The target is a peptidase M23 domain-containing protein from Streptomycetaceae: MYSTVFALVLSSALITAAWPVGPPRPAIVRGWEPPASAYGPGHRGVDLAAPPGTEVRAAAAGRVSFAGPVAGRGVLSVTHPSTGTPPLRTTYEPVRPLVRPGTDVAAGQVVAVVSPDPDSHCTRRCLHWGLRRADTYLNPLSLLHRPPSRLLPLTDPG

The starting design is a 66-residue minibinder: MSLIEKFEKFHKPFKKRLDKEKVKGGDKIIKKFKKSFEEFVAEGNLDAIQAALDVLIVDYDKILGQ

Predicted starting complex, target first:
């Protein structure tokens, strides 16, 4: 089966990766900054320029695992079952979800709109886009490349 | 590992660092987050708990990375 996970991803070629914001391609306000230690300072995702009301698209095909408020902020999470075991999961915030948990979504499908975040530290309004496998944070920009899966960012064994 | 232990493992080291550096807002973040976390634990909803941990890490990254 496969040239491993890479072949599995290619076998699921009906699933395309998409920027969660745009077109046009969004500016990256704050990039991926892996921490030097598990609890050190860093940035465990990317922040994309996206004013409130901006449509948010699922970065890849998957199933909505969470949609609702957390600590007063709207959050959407999508699990991507075609991405290996355990599957990758993306998270988008601050948003107002347009889909419910359990909904299947396609890559590029509008699934939320950016909501106001009065606690934002961005110089422009931002969408935070996160990527995880199990308890390991990964660079979400890696979804937009088509390399072998083993080229995903270094992980803190944590 | 229980869901409560997972929460404690994740947030305690960040809280300790915030307290040491006397960074404003750390206690407020924990208080707001704890309410959501307790609700999701009572529901037994692992996906919600994972989403909550993701949100907490975003908030810590913002405060620590100023």

The site combines a patch of strands with the loops around it. The target's strands carry hydrophobic F66, V70 and V75 alongside charged R73, R89, E93 and R132, while its loops supply the stretch from Y39 to R44, as well as A71, H121 and Y137. The binder lays helix 3 across this surface, with helix 2 beside target F66, V70 and A71, and helix 1 near target Y39.

All structures and effects here come from a prediction model, so real binding may differ. Each variant is made from and compared with the template, meaning the best design so far.

With I57F, on helix 3 of the starting design, predicted binding is essentially unchanged. The isoleucine lies against target R44 and Y137, and the phenylalanine keeps both while extending to Y39. Helix 1 also adjusts, with binder K9 and F10 meeting that tyrosine in place of F14. The extra reach brings no net benefit, and the template keeps I57.

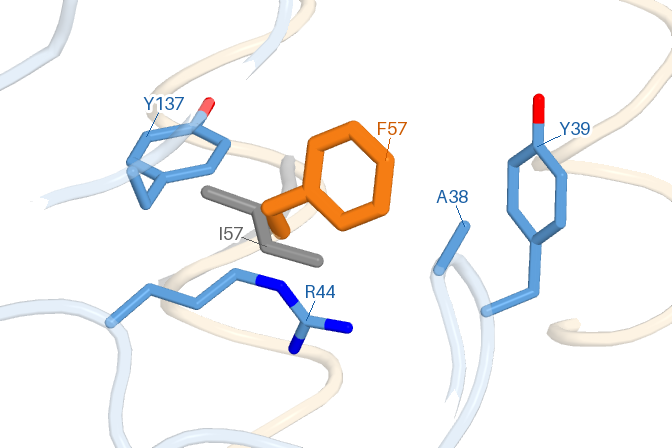
I57F beside target A38, Y39, R44 and Y137, with the old side chain gray, the new one orange and target residues blue. Dashes in these pictures mark polar contacts in a single prediction; the discussion ignores those that don't recur across predictions.

V58K, also on helix 3, gives a poorer predicted binder. The valine rests against target E93 and H128. Lysine retains these contacts and forms a salt bridge with E93, but it also brings a positive charge close to target R73. That repulsion, perhaps with the cost of partly burying a charge, probably outweighs the new bridge. V58 stays.

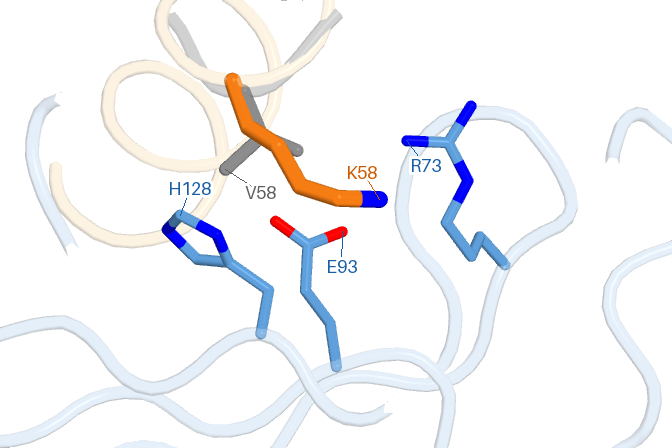
V58K among target R73, E93 and H128.

The predicted effect of I57M is neutral. Methionine sits against target R44 and Y137 just as isoleucine does, so a flexible hydrophobic chain seems to serve about as well here as a branched one. The mutation is not carried forward.

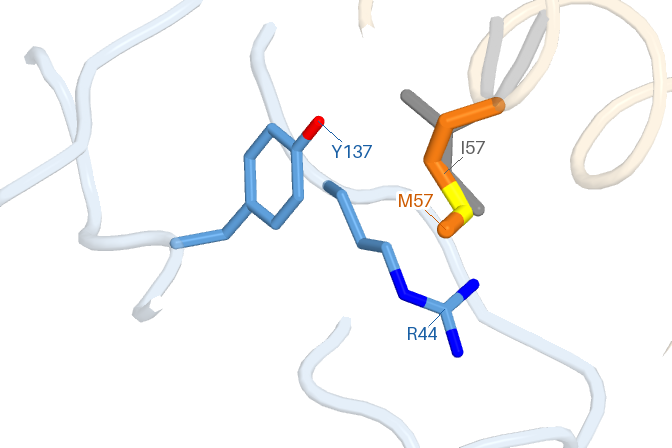
I57M next to target R44 and Y137.

When L64F is made near the end of helix 3, the modelled interface improves greatly. Both side chains contact target P41, but an aromatic face often stacks well on a proline ring, which may be the advantage. Helix 1 changes its contacts too: binder K6 reaches target D135, and binder K9 and F10 replace P13 and F14 against target Y39. The gain could come from either region, and this variant becomes the template.

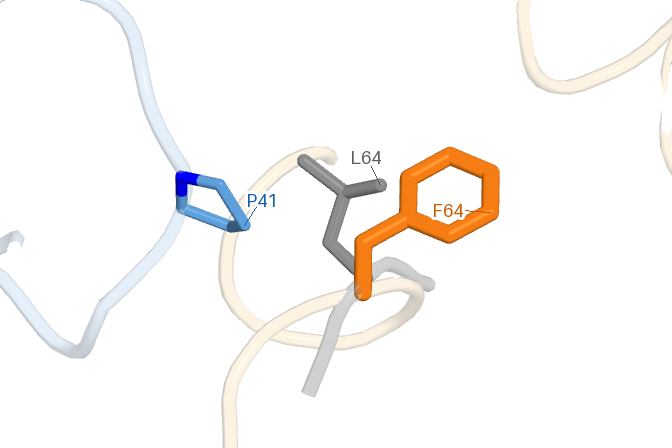
L64F against target P41.

F40D, on helix 2, is predicted to bind far worse. The phenylalanine covers target F66 and V70, whereas the aspartate makes no lasting contact with the target. A short, charged side chain is a poor match for this hydrophobic patch, and the size of the loss suggests that F40 is a major anchor. It remains in place.

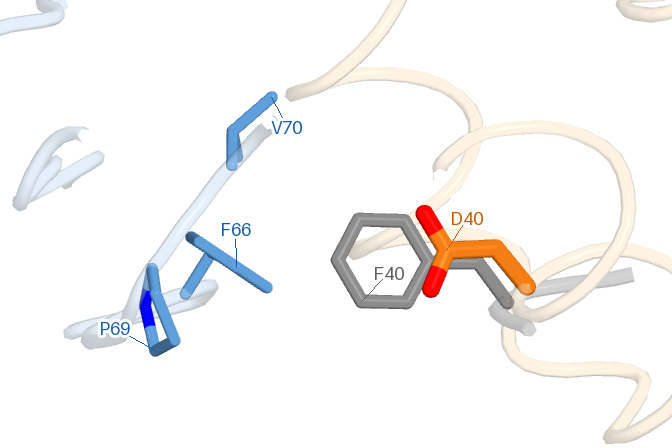
F40D facing target F66, P69 and V70.

On helix 1, F10I leaves predicted binding about where it was. Isoleucine takes over the phenylalanine's contact with target Y39, which suggests that nonpolar surface is enough here without a ring. The template keeps F10.

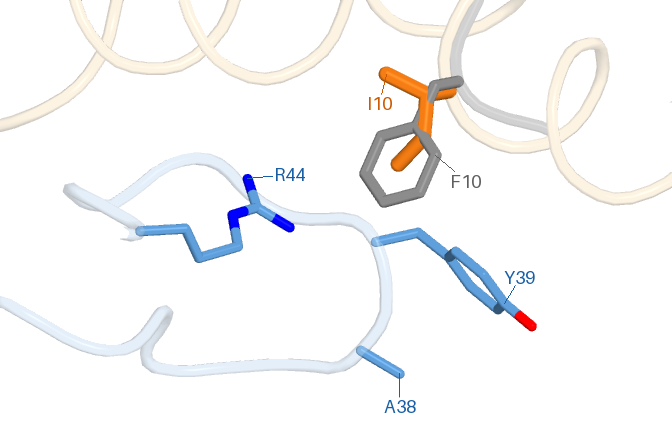
F10I near target A38, Y39 and R44.

D54I, in the middle of helix 3, has a negative predicted effect. The aspartate forms a salt bridge with target R132 and a hydrogen bond with Y137. Isoleucine fits against target T91 and R132 but can make neither polar interaction, and simple packing apparently does not compensate. D54 is retained.

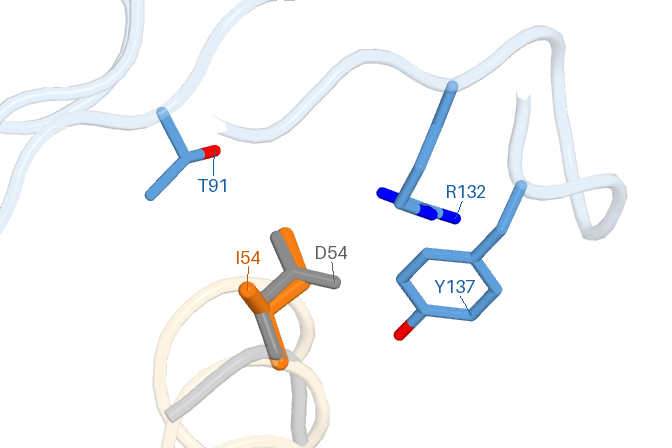
D54I with target T91, R132 and Y137.

Further along helix 3, D61Y reduces predicted binding. The aspartate hydrogen-bonds to the backbone of target G42 and R44 and pairs with the charge of R44. Tyrosine instead lies along target Y39, G40, P41 and R44 and bonds to the backbone of Y39, while binder Y60 loses its own bond there and binder K6 and K9 lose contacts. The loop seems better served by a compact carboxylate, and D61 stays.

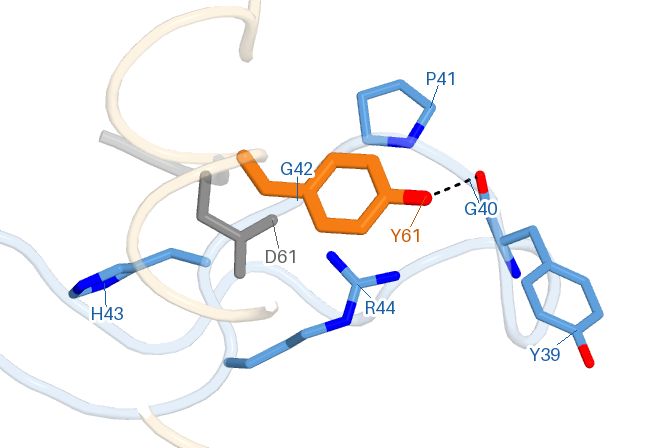
D61Y along the target loop from Y39 to R44.

Combining K9L, K32Y and I57Q, one on each helix, yields a poorer predicted binder. Binder L9 still touches target Y39, and Q57 keeps target R44 and Y137 while adding a hydrogen bond to the latter. Binder Y32 remains against target A71 but lacks the lysine's salt bridge to D119. That lost bridge or the greater polarity at position 57 could be responsible, though the variant cannot separate them. None of these mutations is kept.

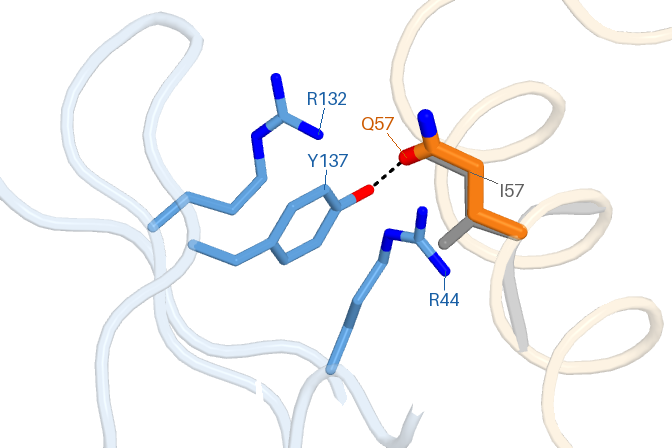
I57Q beside target R44, R132 and Y137.

With D47Y and Y60F on helix 3 and G65Y in the loop beyond it, the modelled interface deteriorates sharply. Binder Y47 still meets target S65, and Y65 gains hydrogen bonds to target R30 and E33. Binder F60, however, loses both the tyrosine's hydrogen bond to the backbone of target Y39 and its contact with G40 and P41. The bridge from binder K6 to target D135 also goes. The missing hydroxyl is a plausible cause, but it is not isolated here, and the template stands.

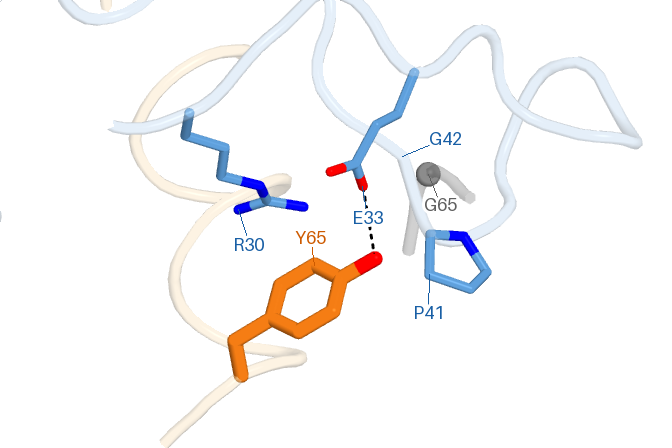
G65Y near target R30, E33, P41 and G42, with the old binder laid onto the new pose.

The variant carrying P13I on helix 1 with V55S and I57F on helix 3 is predicted to bind better. Binder I13 reaches target Y39, where the proline had no stable contact, and replacing a proline may also steady the helix. Binder S55 gives up the valine's contact with target V75, stays against V70 and adds a hydrogen bond to E93. Binder F57 adds target Y39 to its contacts with R44 and Y137. I57F alone was neutral in the starting design, so the gain may come from the other mutations or from the combination. All three enter the template.

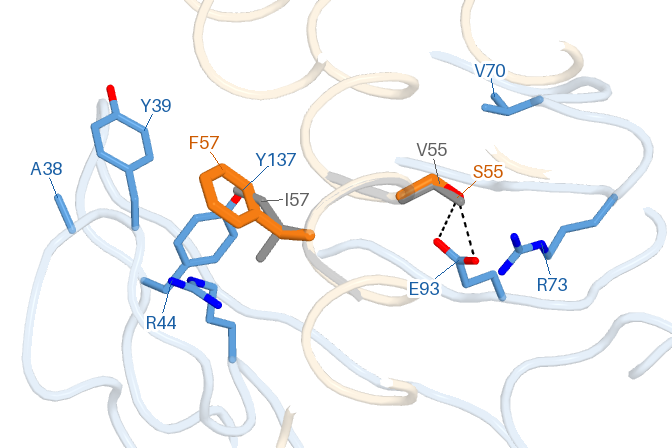
V55S and I57F among target Y39, R44, V70, R73, E93 and Y137.

On this template, D59L makes no appreciable difference to predicted binding. The helix 3 aspartate forms a salt bridge with target R73, which the leucine only grazes. The bridge seems to contribute little overall, as is common when water competes for the charges. D59 is left as it is.

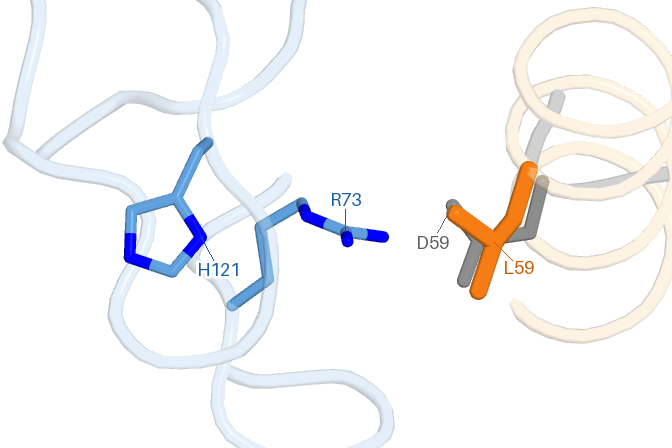
D59L near target R73 and H121.

E39K reverses a charge on helix 2, and its predicted effect is neutral. Neither the glutamate nor the lysine engages the target in any sustained way, which fits a position outside the interface. The mutation is not adopted.

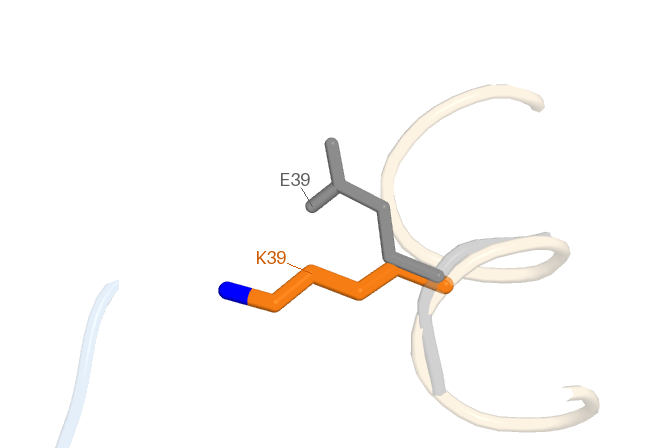
E39K on the binder, with no target residue close enough to be drawn.

Predicted binding is also unchanged by K62Q on helix 3. The lysine lies against target S120 and H121 and hydrogen-bonds to the backbone of S120. Glutamine exchanges these contacts for a hydrogen bond to the target's D47, apparently an even trade, so the template keeps K62.

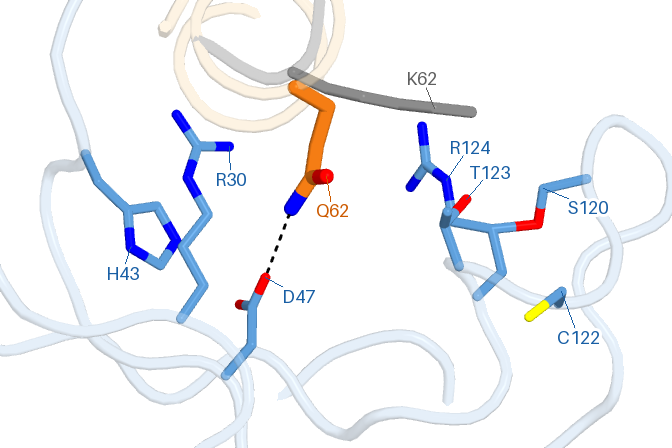
K62Q with target H43, D47, S120 and C122 among its neighbours.

Together on helix 3, Q50E, S55D and Y60F make a much poorer predicted binder. The whole pose shifts. Binder residue 50 leaves target R132 for R73 and H121, bringing its new negative charge near target E93. Binder residue 55 leaves target V70 and E93 to form salt bridges with R89 and R132, and binder F60 again loses hold of the target's Y39 loop. An aspartate at 55 would face E93 in the original pose, so repulsion may drive the move, although no single mutation can be blamed. All are set aside.

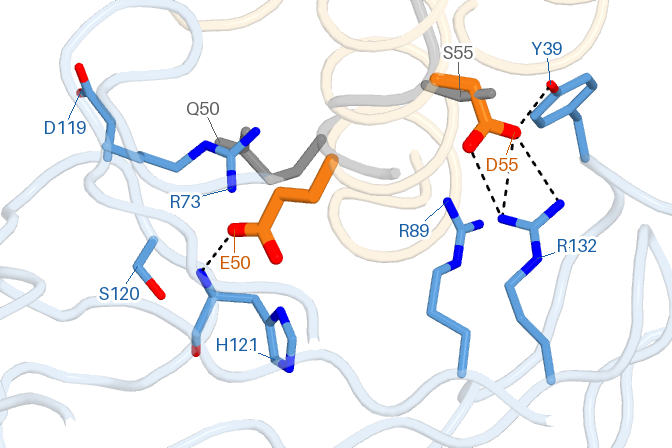
S55D and Q50E with target R73, R89, H121 and R132, the old binder laid onto the new pose.

K62R is predicted to bind about as well as the template. Arginine stays against target H121, but loses the backbone hydrogen bond to S120 and approaches the like charge of target R73. Neither change has an evident cost, which suggests, as the glutamine did, that this position is tolerant. The lysine stays.

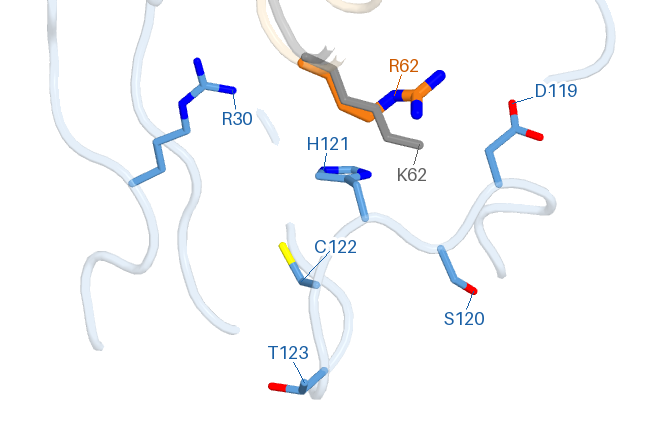
K62R beside target R30 and the stretch from D119 to T123.

With G65E in the binder's terminal loop, the modelled interface is no better or worse. Glycine only brushes target R30, P41 and G42, while glutamate makes a salt bridge to R30. Meanwhile, packing is lost between binder F64 and target P41 and between binder D61 and target R44, which may cancel the gain. G65 is retained.

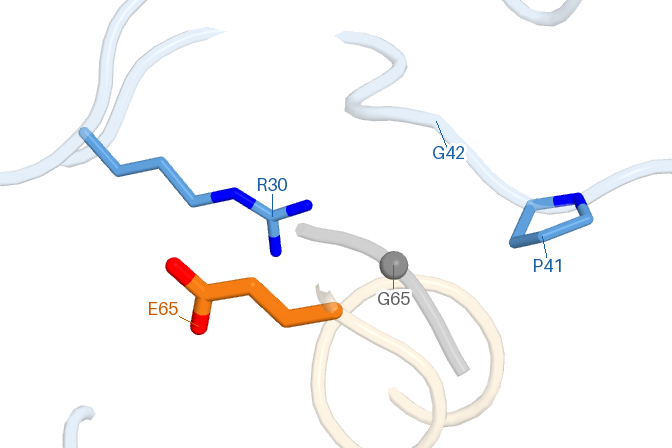
G65E next to target R30, P41 and G42.

G65Y by itself has a neutral predicted effect. Where glycine makes little contact, tyrosine hydrogen-bonds to target R30 and E33 and lies against P41 and G42. The contacts do not explain why this brings no benefit, and the mutation is not kept. Although the template differs, the result points toward D47Y or Y60F as the source of the earlier loss in combination with G65Y.

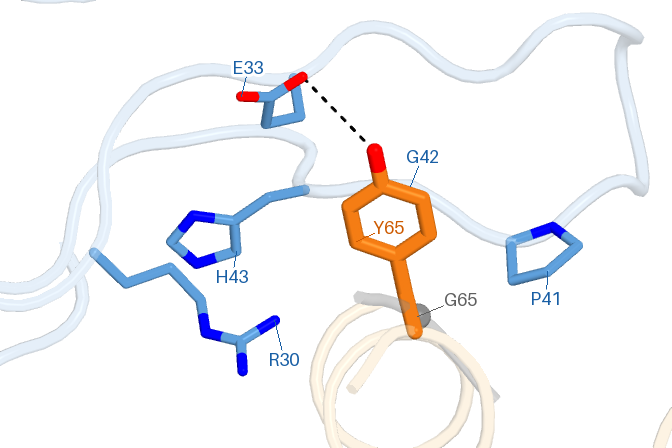
G65Y among target R30, E33, P41, G42 and H43.

Back on helix 1, K6R leaves predicted binding much the same. Either side chain forms a salt bridge with target D135, so the two appear interchangeable. The bridge from binder K32 to target D119 drops out without evident cost, and the template keeps K6.

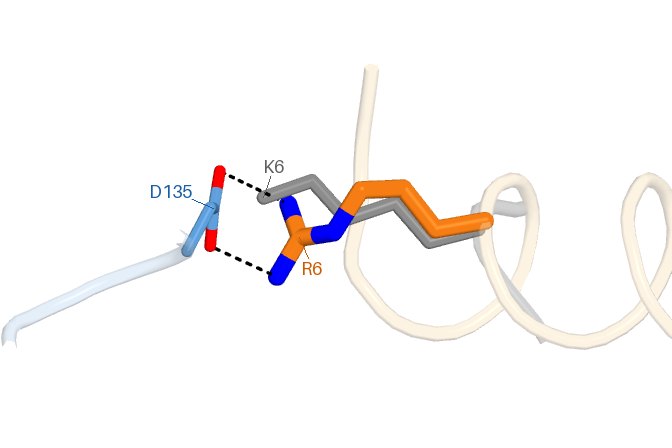
K6R facing target D135.

The best design overall carries P13I, V55S, I57F and L64F. Its interface is modelled with confidence, and it is predicted to bind far better than the start. Its sequence is: MSLIEKFEKFHKIFKKRLDKEKVKGGDKIIKKFKKSFEEFVAEGNLDAIQAALDSLFVDYDKIFGQ

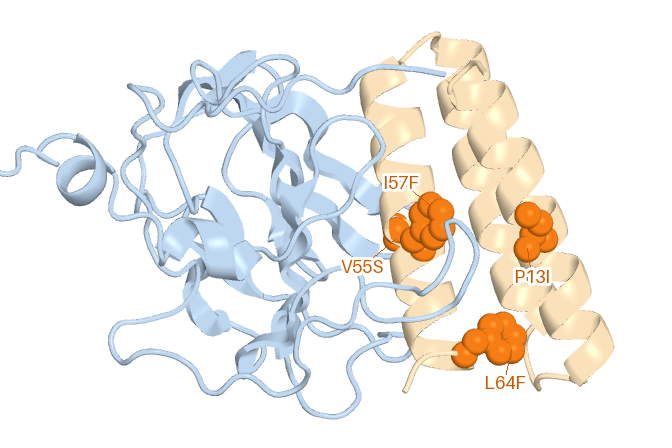
The final complex, with the target pale blue, the binder pale orange and the side chains that differ from the start as orange spheres.

Against this target, the predictions favor aromatic anchors on either side of a well-matched polar centre. The clearest evidence is for phenylalanine at binder position 40, covering target F66 and V70, and at position 64, against target P41. Between them, helix 3 does best with aspartate at 54 for target R132 and Y137, aspartate at 61 for target R44 and the neighbouring backbone, and a small hydrophobic residue such as valine at 58. Tyrosine at 60 is probably worth keeping for its bond to the backbone of target Y39, although it was only changed in combination. Hydrophobic residues at 13 and 57 around target Y39, with serine at 55 beside target E93, are favored as a set.

Binder positions 6, 10, 39, 59, 62 and 65 tolerate the single mutations tried, and an added salt bridge or hydrogen bond does not by itself ensure better predicted binding. The predictions argue against putting a charge on the F66 and V70 patch, replacing the aspartates at 54 and 61 with hydrophobic or bulky side chains, and placing lysine at 58 beside target R73. More tentatively, they disfavor extra acidic residues at 50 and 55, which risk meeting the like charge of target E93.